Side-Chain Replacements in a Nanobody Against a DsbD N-Terminal Domain Protein

The target is a thiol:disulfide interchange protein DsbD N-terminal domain-containing protein from an Acidobacteriota bacterium, possibly just one domain of it: MTAPVLAIVMAAALPALEASPPSPSPHFDVSARFRPGKTAGSGEVAVTFEPKDPDVHLNANPAPRLKLDTTQKLLGDKPGARPSVGGEKYVDTTFPVVFPVTVLAPVKGEQAVKGSLVYYYCSQREGWCRRGSAELEIPVKR

The starting binder is a 113-residue nanobody: EVQLVESGGGVVQPGGSLRLSCVASRIDYRMEVIAWYRQTPGNQRDWLATIGDGGGSVYADSVKGRFTVSRDNAKNTVYLQMNSLRPEDTALYYCRDDDREYWGQGTLVTVSS

Folding the sequences together gives this model.
């Protein structure tokens, strides 16, 4: 009988599985908050990056990017909008990175929207850079 | 649907150079933030470099100083210039818009003596 699952074949890298995938080296505690806008169809997601290492800096270019799960029909990306970041090379992480969003449906009770965040950061002293990512469950309530 | 298509892979000796290209399948697709990745069999895809629409770029430590990402907006093309290639650079190379979960077929780079 043929092995029907490609995941089983990919798990055939079991000898390679004895080495853990590299853990992300999280140099930030990352969290997000939703804030409704002045109109019913607008809002923003404010992402806070709390650095754990003073030598590691969040890059402003490429800027952090947030992708929302729109299948829930609650929040969506705002076309053409860019996040608000401070600084020239590095983000001033004392302020949140603010992403404009659209509100696709009225917020009822306590809801949450999934989001995927991608960001880049560098050690100025050591000269390396990393791509970071975070999966966020963003509470959406009035 | 838009796909990003990689090309320019091939066989090269250690110390050699290759330039990979990344183009969109649709002429009206504006490439904005493009990342390069590579993958060897049995391993996860490794991020290599990202170039933003303003031209800012960032590199993984393993390729910094050897690889350069660039863009030609008139041709709607992103490039990966790979210099000082080593056998451990042998991999399948991908470009993608970093927000997408879709992966193309990639372009194979083989570095062997």
């Amino acid at each position: 009988m043929t092995a029907p699952v490609l995941a089983i074949v990919m798990a055939a890298a079991l000898p390679a599985l004895e080495a853990s995938p590299p853990s992300p080296s999280p140099h930030f505690d990352v969290s997000a908050r939703f804030r409704p806008g002045k109109t019913a169809g607008s809002g923003e997601v404010a992402v806070t990056f709390e650095p754990k290492d003073p030598d590691v800096h969040l890059n402003a270019n490429p800027a952090p990017r947030l992708k929302l799960d729109t299948t829930q029909k609650l929040l969506g990306d705002k076309p053409g909008a860019r996040p608000s970041v401070g600084g020239e090379k590095y983000v001033d992480t004392t302020f949140p990175v603010v992403f404009p969003v659209t509100v696709l449906a009225p917020v009822k009770g306590e809801q949450a929207v999934k989001g995927s965040l991608v960001y880049y950061y560098c050690s100025q002293r050591e000269g390396w850079c990393r791509r970071g990512s975070a999966e966020l469950e963003i509470p959406v309530k009035r | 649907e838009v796909q990003l298509v990689e090309s320019g892979g091939g066989v090269v000796q250690p110390g050699g150079s290759l330039r990979l290209s990344c183009v969109a399948s649709r002429i009206d697709y504006r490439m904005e933030v493009i990342a390069w990745y590579r993958q060897t069999p049995g391993n996860q895809r490794d991020w290599l470099a990202t170039i933003g629409d303003g031209g800012g770029s960032v590199y993984a430590d393993s390729v910094k100083g050897r690889f350069t990402v660039s863009r030609d907006n008139a041709k709607n093309t992103v490039y990966l210039q790979m210099n000082s290639l080593r056998p451990e650079d042998t991999a399948l190379y991908y470009c993608r818009d970093d927000d997408r979960e879709y992966w193309g077929q990639g372009t194979l780079v083989t570095v062997s003596s």

The site spans target strands bearing R65, K67, Y120, W128, C129 and R131, and loops bearing N59, N61, P62, G80 and R82. Residues belong to the binder unless marked as the target's, and numbering is sequential rather than by an antibody scheme. All structures and binding effects here are computed, and none is measured in a laboratory.

Each mutant is made from and compared with the working design, the best so far, which is initially the starting binder.

1. Problem: Is this binder improved by V to A at position 33 (CDR1) with D to S at position 98 (CDR3)? Solution: It appears not; predicted binding worsens greatly. In the working design, V33 rests against target R65, while D98 hydrogen-bonds to target Y120 and forms a salt bridge with target R131. Alanine offers less surface and serine has no charge. The mutant has no reliable pose, and either replacement could be responsible.

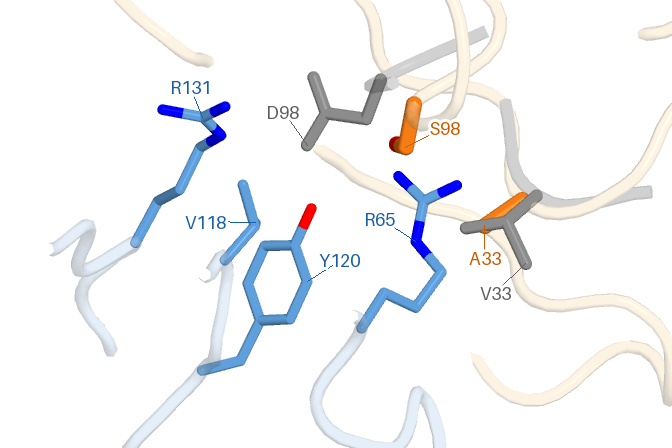
D to S at 98 and V to A at 33, laid onto the earlier pose by target R65, Y120 and R131, with old side chains gray, new ones orange and target residues blue. Here and below, any dashes link polar atoms that lie close in one sampled model; the text counts only contacts that most of the models share.

2. Problem: Is the mutant with T to I at position 50 (CDR2) and D to P at position 98 an improvement or a regression? Solution: A large predicted regression. T50 lies against target P62 and Y120 and, like D98, hydrogen-bonds to that tyrosine. Neither new side chain can make such a bond, and proline also constrains the backbone. No trustworthy pose emerges, and the two effects cannot be separated.

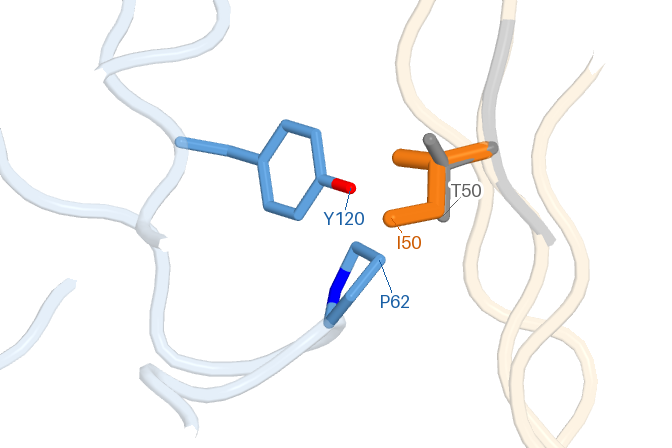
T to I at 50, laid onto the earlier pose by target P62 and Y120.

3. Problem: Can I order V to W at position 33 with T to I at position 50 without worrying about losing binding? Solution: No, predicted binding drops. The bulky W33 meets target P62 instead of target R65. I50 still touches target Y120 but loses the hydrogen bond and the contact with target P62. Added hydrophobic bulk apparently fails to make up for these losses.

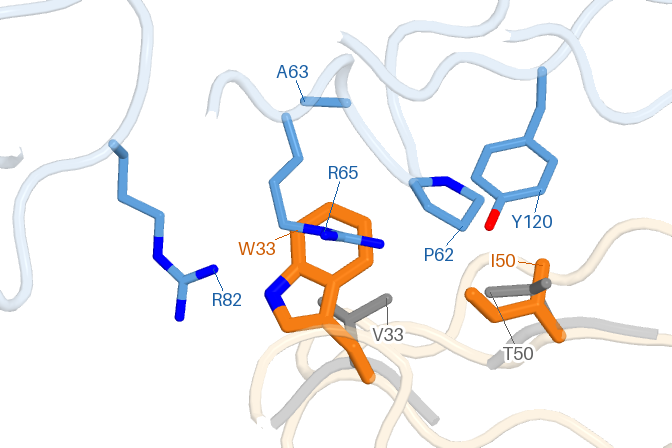
T to I at 50 and V to W at 33, with target P62, R65 and Y120.

4. Problem: Is this binder improved by G to N at position 54 with S to T at position 57, both in CDR2? Solution: It appears so; predicted binding improves. Neither old residue holds a steady target contact. The amide of N54 now hydrogen-bonds to target N61, and T57 grazes target N61 and P62. Modest polar side chains seem to suit this loop, though neither earns the credit alone. This mutant becomes the working design.

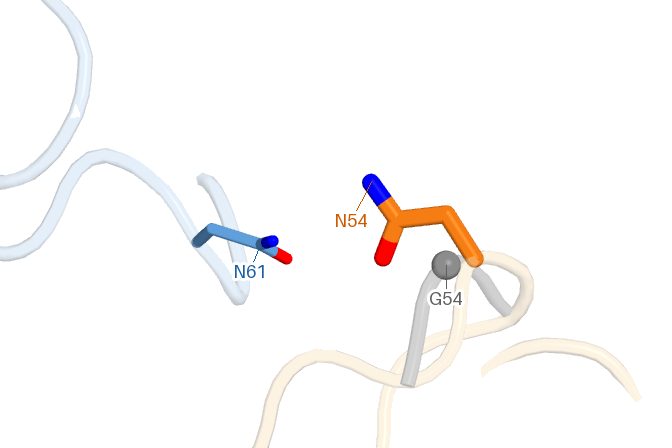
G to N at 54, with target N61.

5. Problem: Is the mutant with G to T at position 56 and V to F at position 58, both in CDR2, an improvement or a regression? Solution: A predicted regression. T56 brushes target N59 instead of target N61 and P62. F58 keeps the valine's contacts with target P62, Y120 and C129 and adds target N59 and R130. However, the pose shifts: V33 trades target R65 for target P62, framework W47 leaves target Y120 and R130, and R96 nears the like-charged target R65. The extra bulk may push the binder out of its fit.

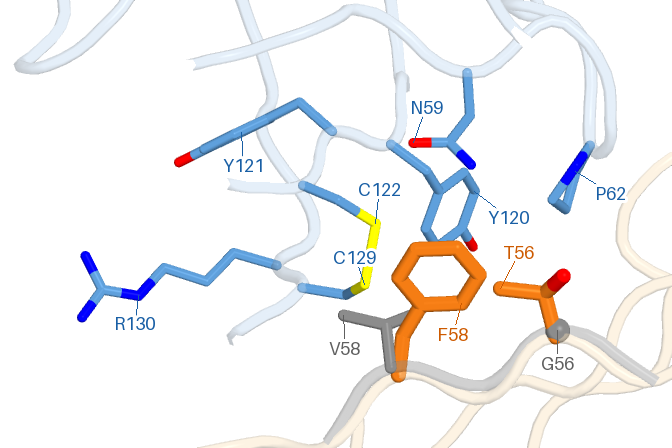
V to F at 58 and G to T at 56, with the old binder laid onto the new pose by target N59, P62, Y120, C129 and R130.

6. Problem: Can I order G to D at position 52 (CDR2) without risking binding? Solution: No, binding is expected to drop. The glycine only skims target P62, whereas D52 presses against it and forms a salt bridge with target R82. Meanwhile N54 loses its hydrogen bond to target N61. A side chain here may disturb the loop more than the new charge pair repays.

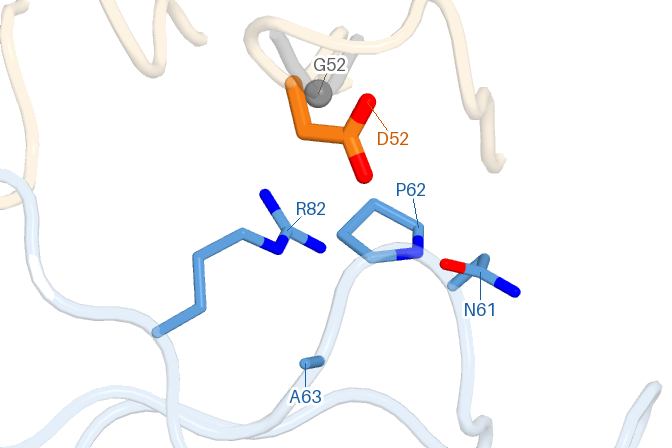
G to D at 52, with target N61, P62 and R82.

7. Problem: Is this binder improved by D to G at position 53 (CDR2)? Solution: It appears not; predicted binding worsens. D53 forms a salt bridge with target R82, and glycine makes no lasting contact. Losing that charge pair is the likely cost, perhaps along with a floppier loop.

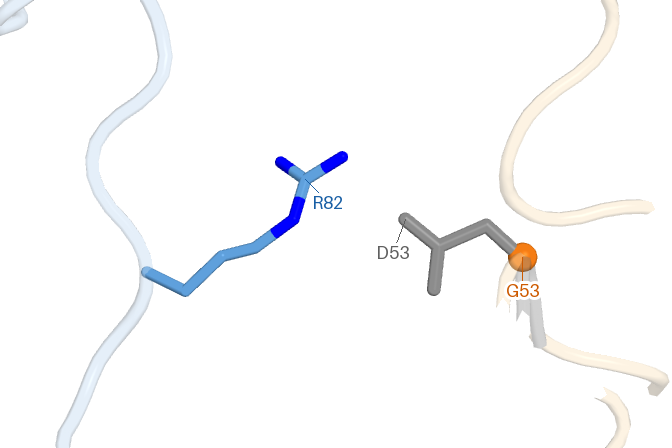
D to G at 53, with target R82.

8. Problem: Is N to E at position 54 an improvement or a regression? Solution: Neither; predicted binding is on par. The hydrogen bond to target N61 gives way to a faint touch from the longer, charged glutamate. That bond therefore seems dispensable and may not explain the gain in mutant 4. The working design keeps N54.

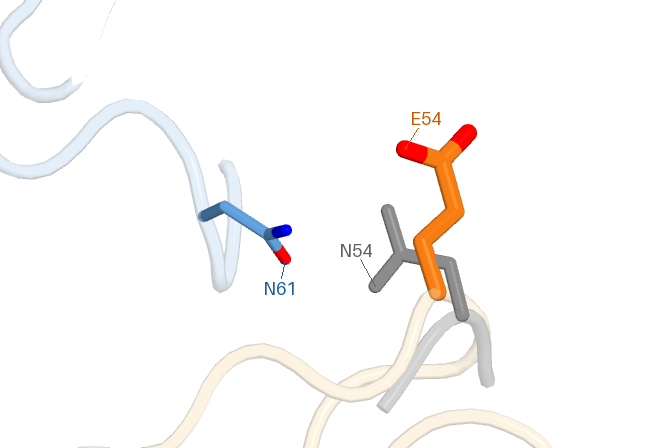
N to E at 54, with target N61.

9. Problem: Can I order N to S at position 54 with D to L at position 98 and expect binding to hold? Solution: No, predicted binding falls sharply, and no dependable pose is found. Serine may be too short to reach target N61, and leucine cannot reproduce the aspartate's bonds to target Y120 and R131. Since position 54 tolerates glutamate, suspicion falls on position 98, though this pair cannot prove it.

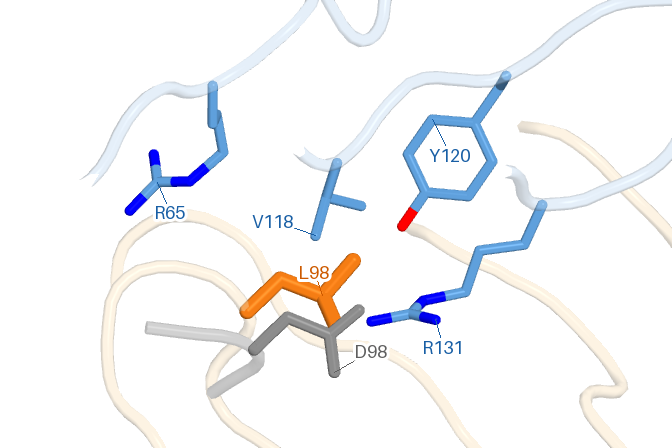
D to L at 98, laid onto the earlier pose by target Y120 and R131.

10. Problem: Is this binder improved by D to T at position 99 (CDR3)? Solution: It appears so; predicted binding improves. D99 forms a salt bridge with target R65, whereas T99 simply nestles against that arginine. Elsewhere, framework Y37 gains close contact with target R131, and E101 with target K67. A compact, neutral residue may let its neighbors settle better, outweighing the lost charge pair. This mutant becomes the working design.

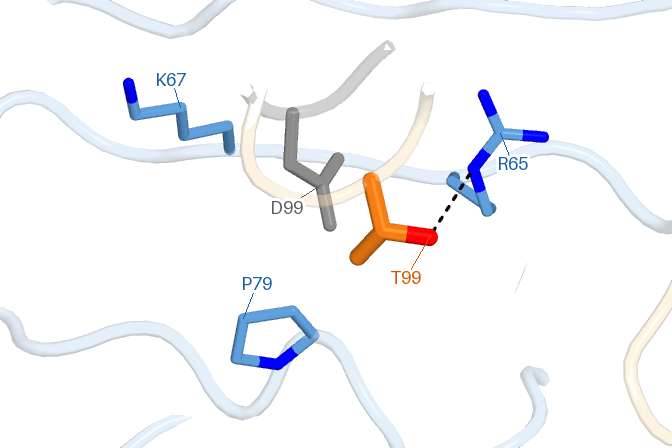
D to T at 99, with target R65 and K67.

11. Problem: Is G to Y at position 56 an improvement or a regression? Solution: A predicted regression. Glycine sits lightly against target N61 and P62. The tyrosine leans on target N61, but T50 loses contact with target P62, suggesting that a side chain here disturbs how CDR2 sits.

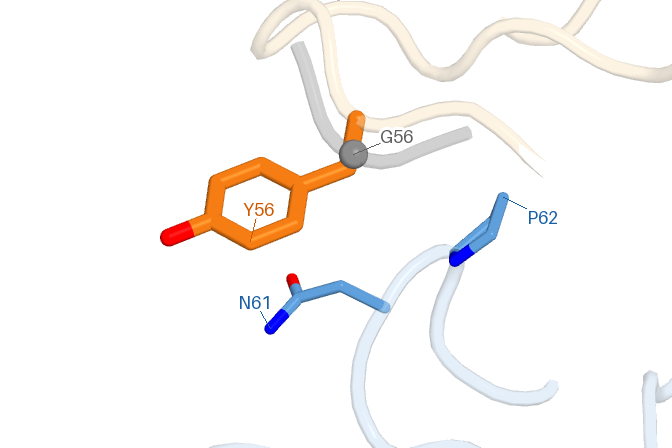
G to Y at 56, with target N61 and P62.

12. Problem: Can I order G to P at position 56 without worrying about losing binding? Solution: No, predicted binding drops steeply. Proline makes firmer contact with target N61 than glycine does, so the contacts do not explain the loss. The loop may need a backbone shape that glycine allows, which would also fit the threonine and tyrosine results.

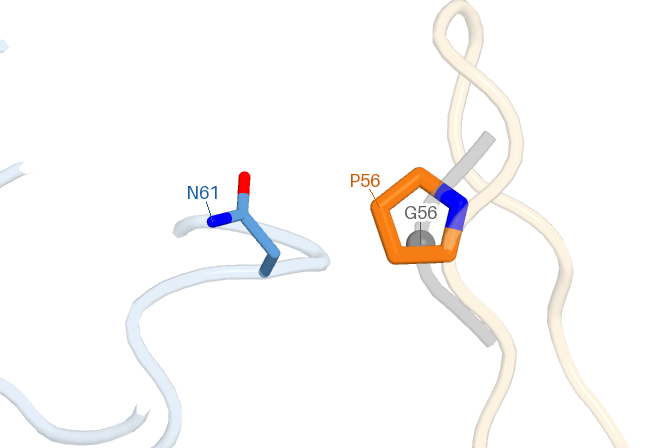
G to P at 56, with target N61.

13. Problem: Is this binder improved by T to D at position 50 with R to P at position 96 (CDR3)? Solution: It appears not; predicted binding is far worse, with no credible pose. Aspartate puts a charge where threonine fits against target P62 and Y120. Proline removes the positive charge that R96 holds near target R131, but may distort the base of CDR3. Either could be the cause.

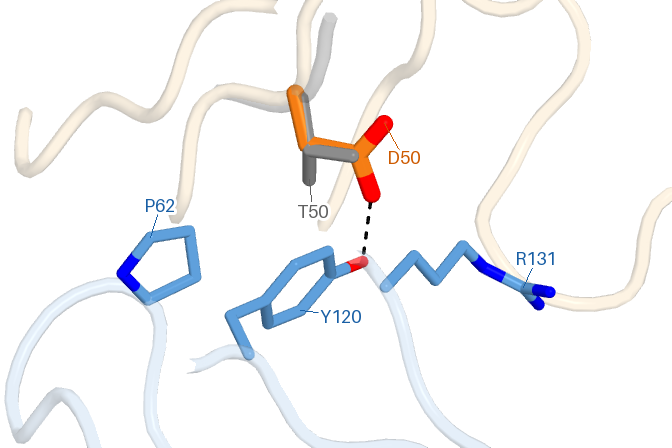
T to D at 50, with target P62, Y120 and R131.

14. Problem: Is R to P at position 100 (CDR3) an improvement or a regression? Solution: A predicted regression. R100 only grazes target K67, and proline has no steady contact, yet the surroundings rearrange. E32 and D97 gain salt bridges with target R65, T99 moves from target R65 to target K67, and E101 loses its close fit against that lysine. Proline probably reshapes CDR3 at a cost the new salt bridges do not cover.

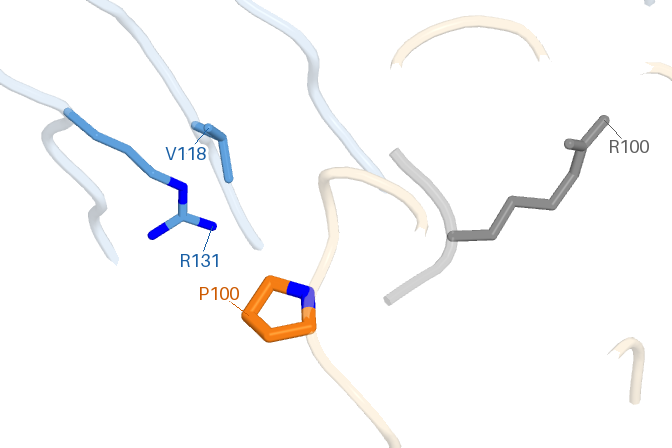
R to P at 100, with the old binder laid onto the new pose by target V118 and R131.

15. Problem: Can I order E to F at position 32 (CDR1) with D to V at position 98 without risking binding? Solution: No, a large drop is predicted, and the pose becomes uncertain. E32 has only a slight contact with target G80, though an aromatic ring could crowd that loop. Valine cannot make the polar bonds to target Y120 and R131. Every mutant lacking D98 fares very poorly, which points to that residue, although each carries a second replacement.

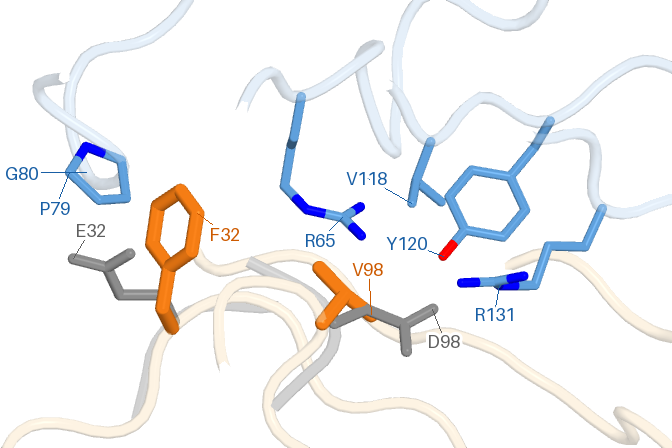
D to V at 98 and E to F at 32, laid onto the earlier pose by target G80, Y120 and R131.

16. Problem: Is this binder improved by E to N at position 32? Solution: It appears not; predicted binding is about the same. Where glutamate brushes target G80, asparagine hydrogen-bonds to its backbone and to target R65. R100 also gains contact with target P79, but Y37 loses its close fit against target R131. Gains and losses may cancel, and the working design keeps E32.

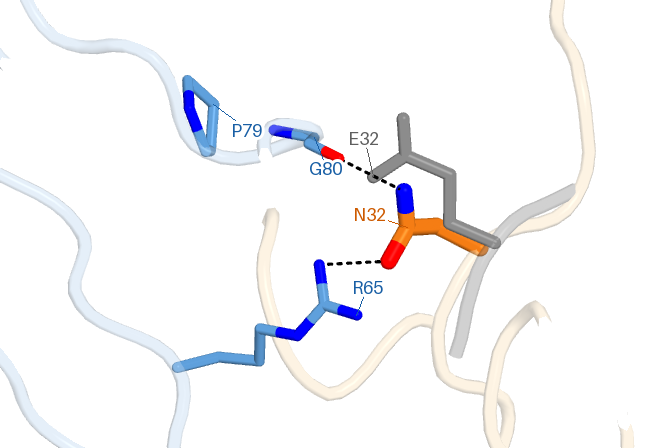
E to N at 32, with target R65, P79 and G80.

17. Problem: Is T to I at position 50, on its own, an improvement or a regression? Solution: A large predicted regression. Isoleucine still lies against target P62 and Y120 but lacks the hydroxyl that bonds to the tyrosine. Y37 also loosens from target R131, and V58 from target P62. Threonine's small size and hydroxyl probably both matter, consistent with the losses in mutants 2, 3 and 13.

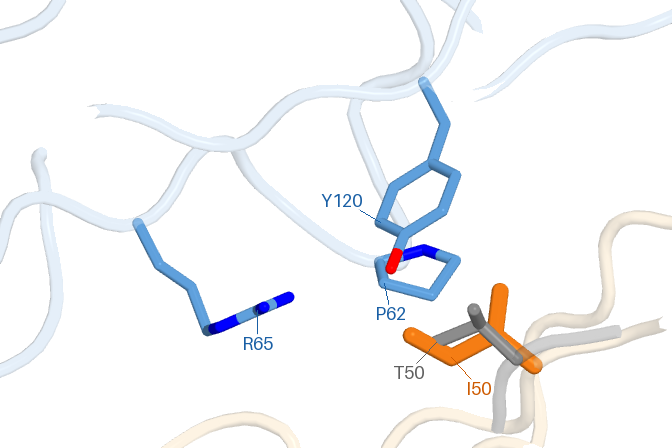
T to I at 50, with target P62 and Y120.

The best design overall is mutant 10, which carries G to N at position 54, S to T at position 57 and D to T at position 99. It has a confidently modelled interface and is predicted to bind far better than the starting binder. Its sequence is: EVQLVESGGGVVQPGGSLRLSCVASRIDYRMEVIAWYRQTPGNQRDWLATIGDNGGTVYADSVKGRFTVSRDNAKNTVYLQMNSLRPEDTALYYCRDDTREYWGQGTLVTVSS

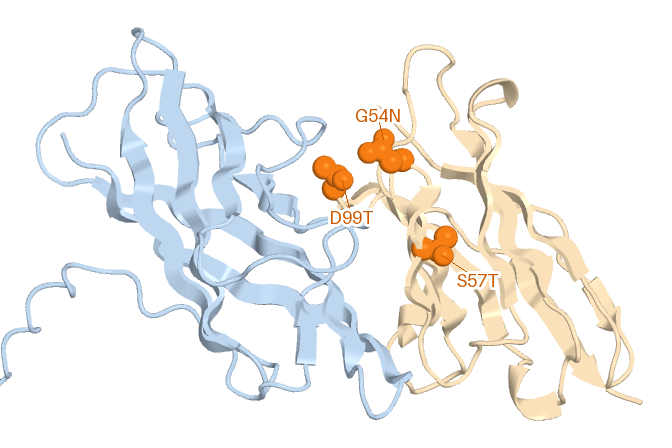
The whole final complex, with the target pale blue, the binder pale orange and side chains that differ from the start as orange spheres.

The predictions favor a binder centered on target Y120 and R131, with a small hydroxyl-bearing threonine at position 50 and, by inference from paired replacements, an aspartate at 98. Around them, Y37 meets target R131, while W47 and V58 provide nonpolar surface for target Y120 and C129. Framework D61 and K64 meet target W128 and G127. Target R82 favors an acid at 53, whereas target R65 is suited by compact, neutral V33 and T99, with E101 pairing with target K67. Positions 32 and 54 accept at least some polar alternatives.

The predictions favor keeping glycine at 52 and 56, and avoiding proline at 56 and 100 and isoleucine at 50. Large aromatics at 33 and 58 are also suspect, though tested only in pairs. Above all, they favor preserving the existing fit, because a new salt bridge or extra contact tends not to pay when it displaces others.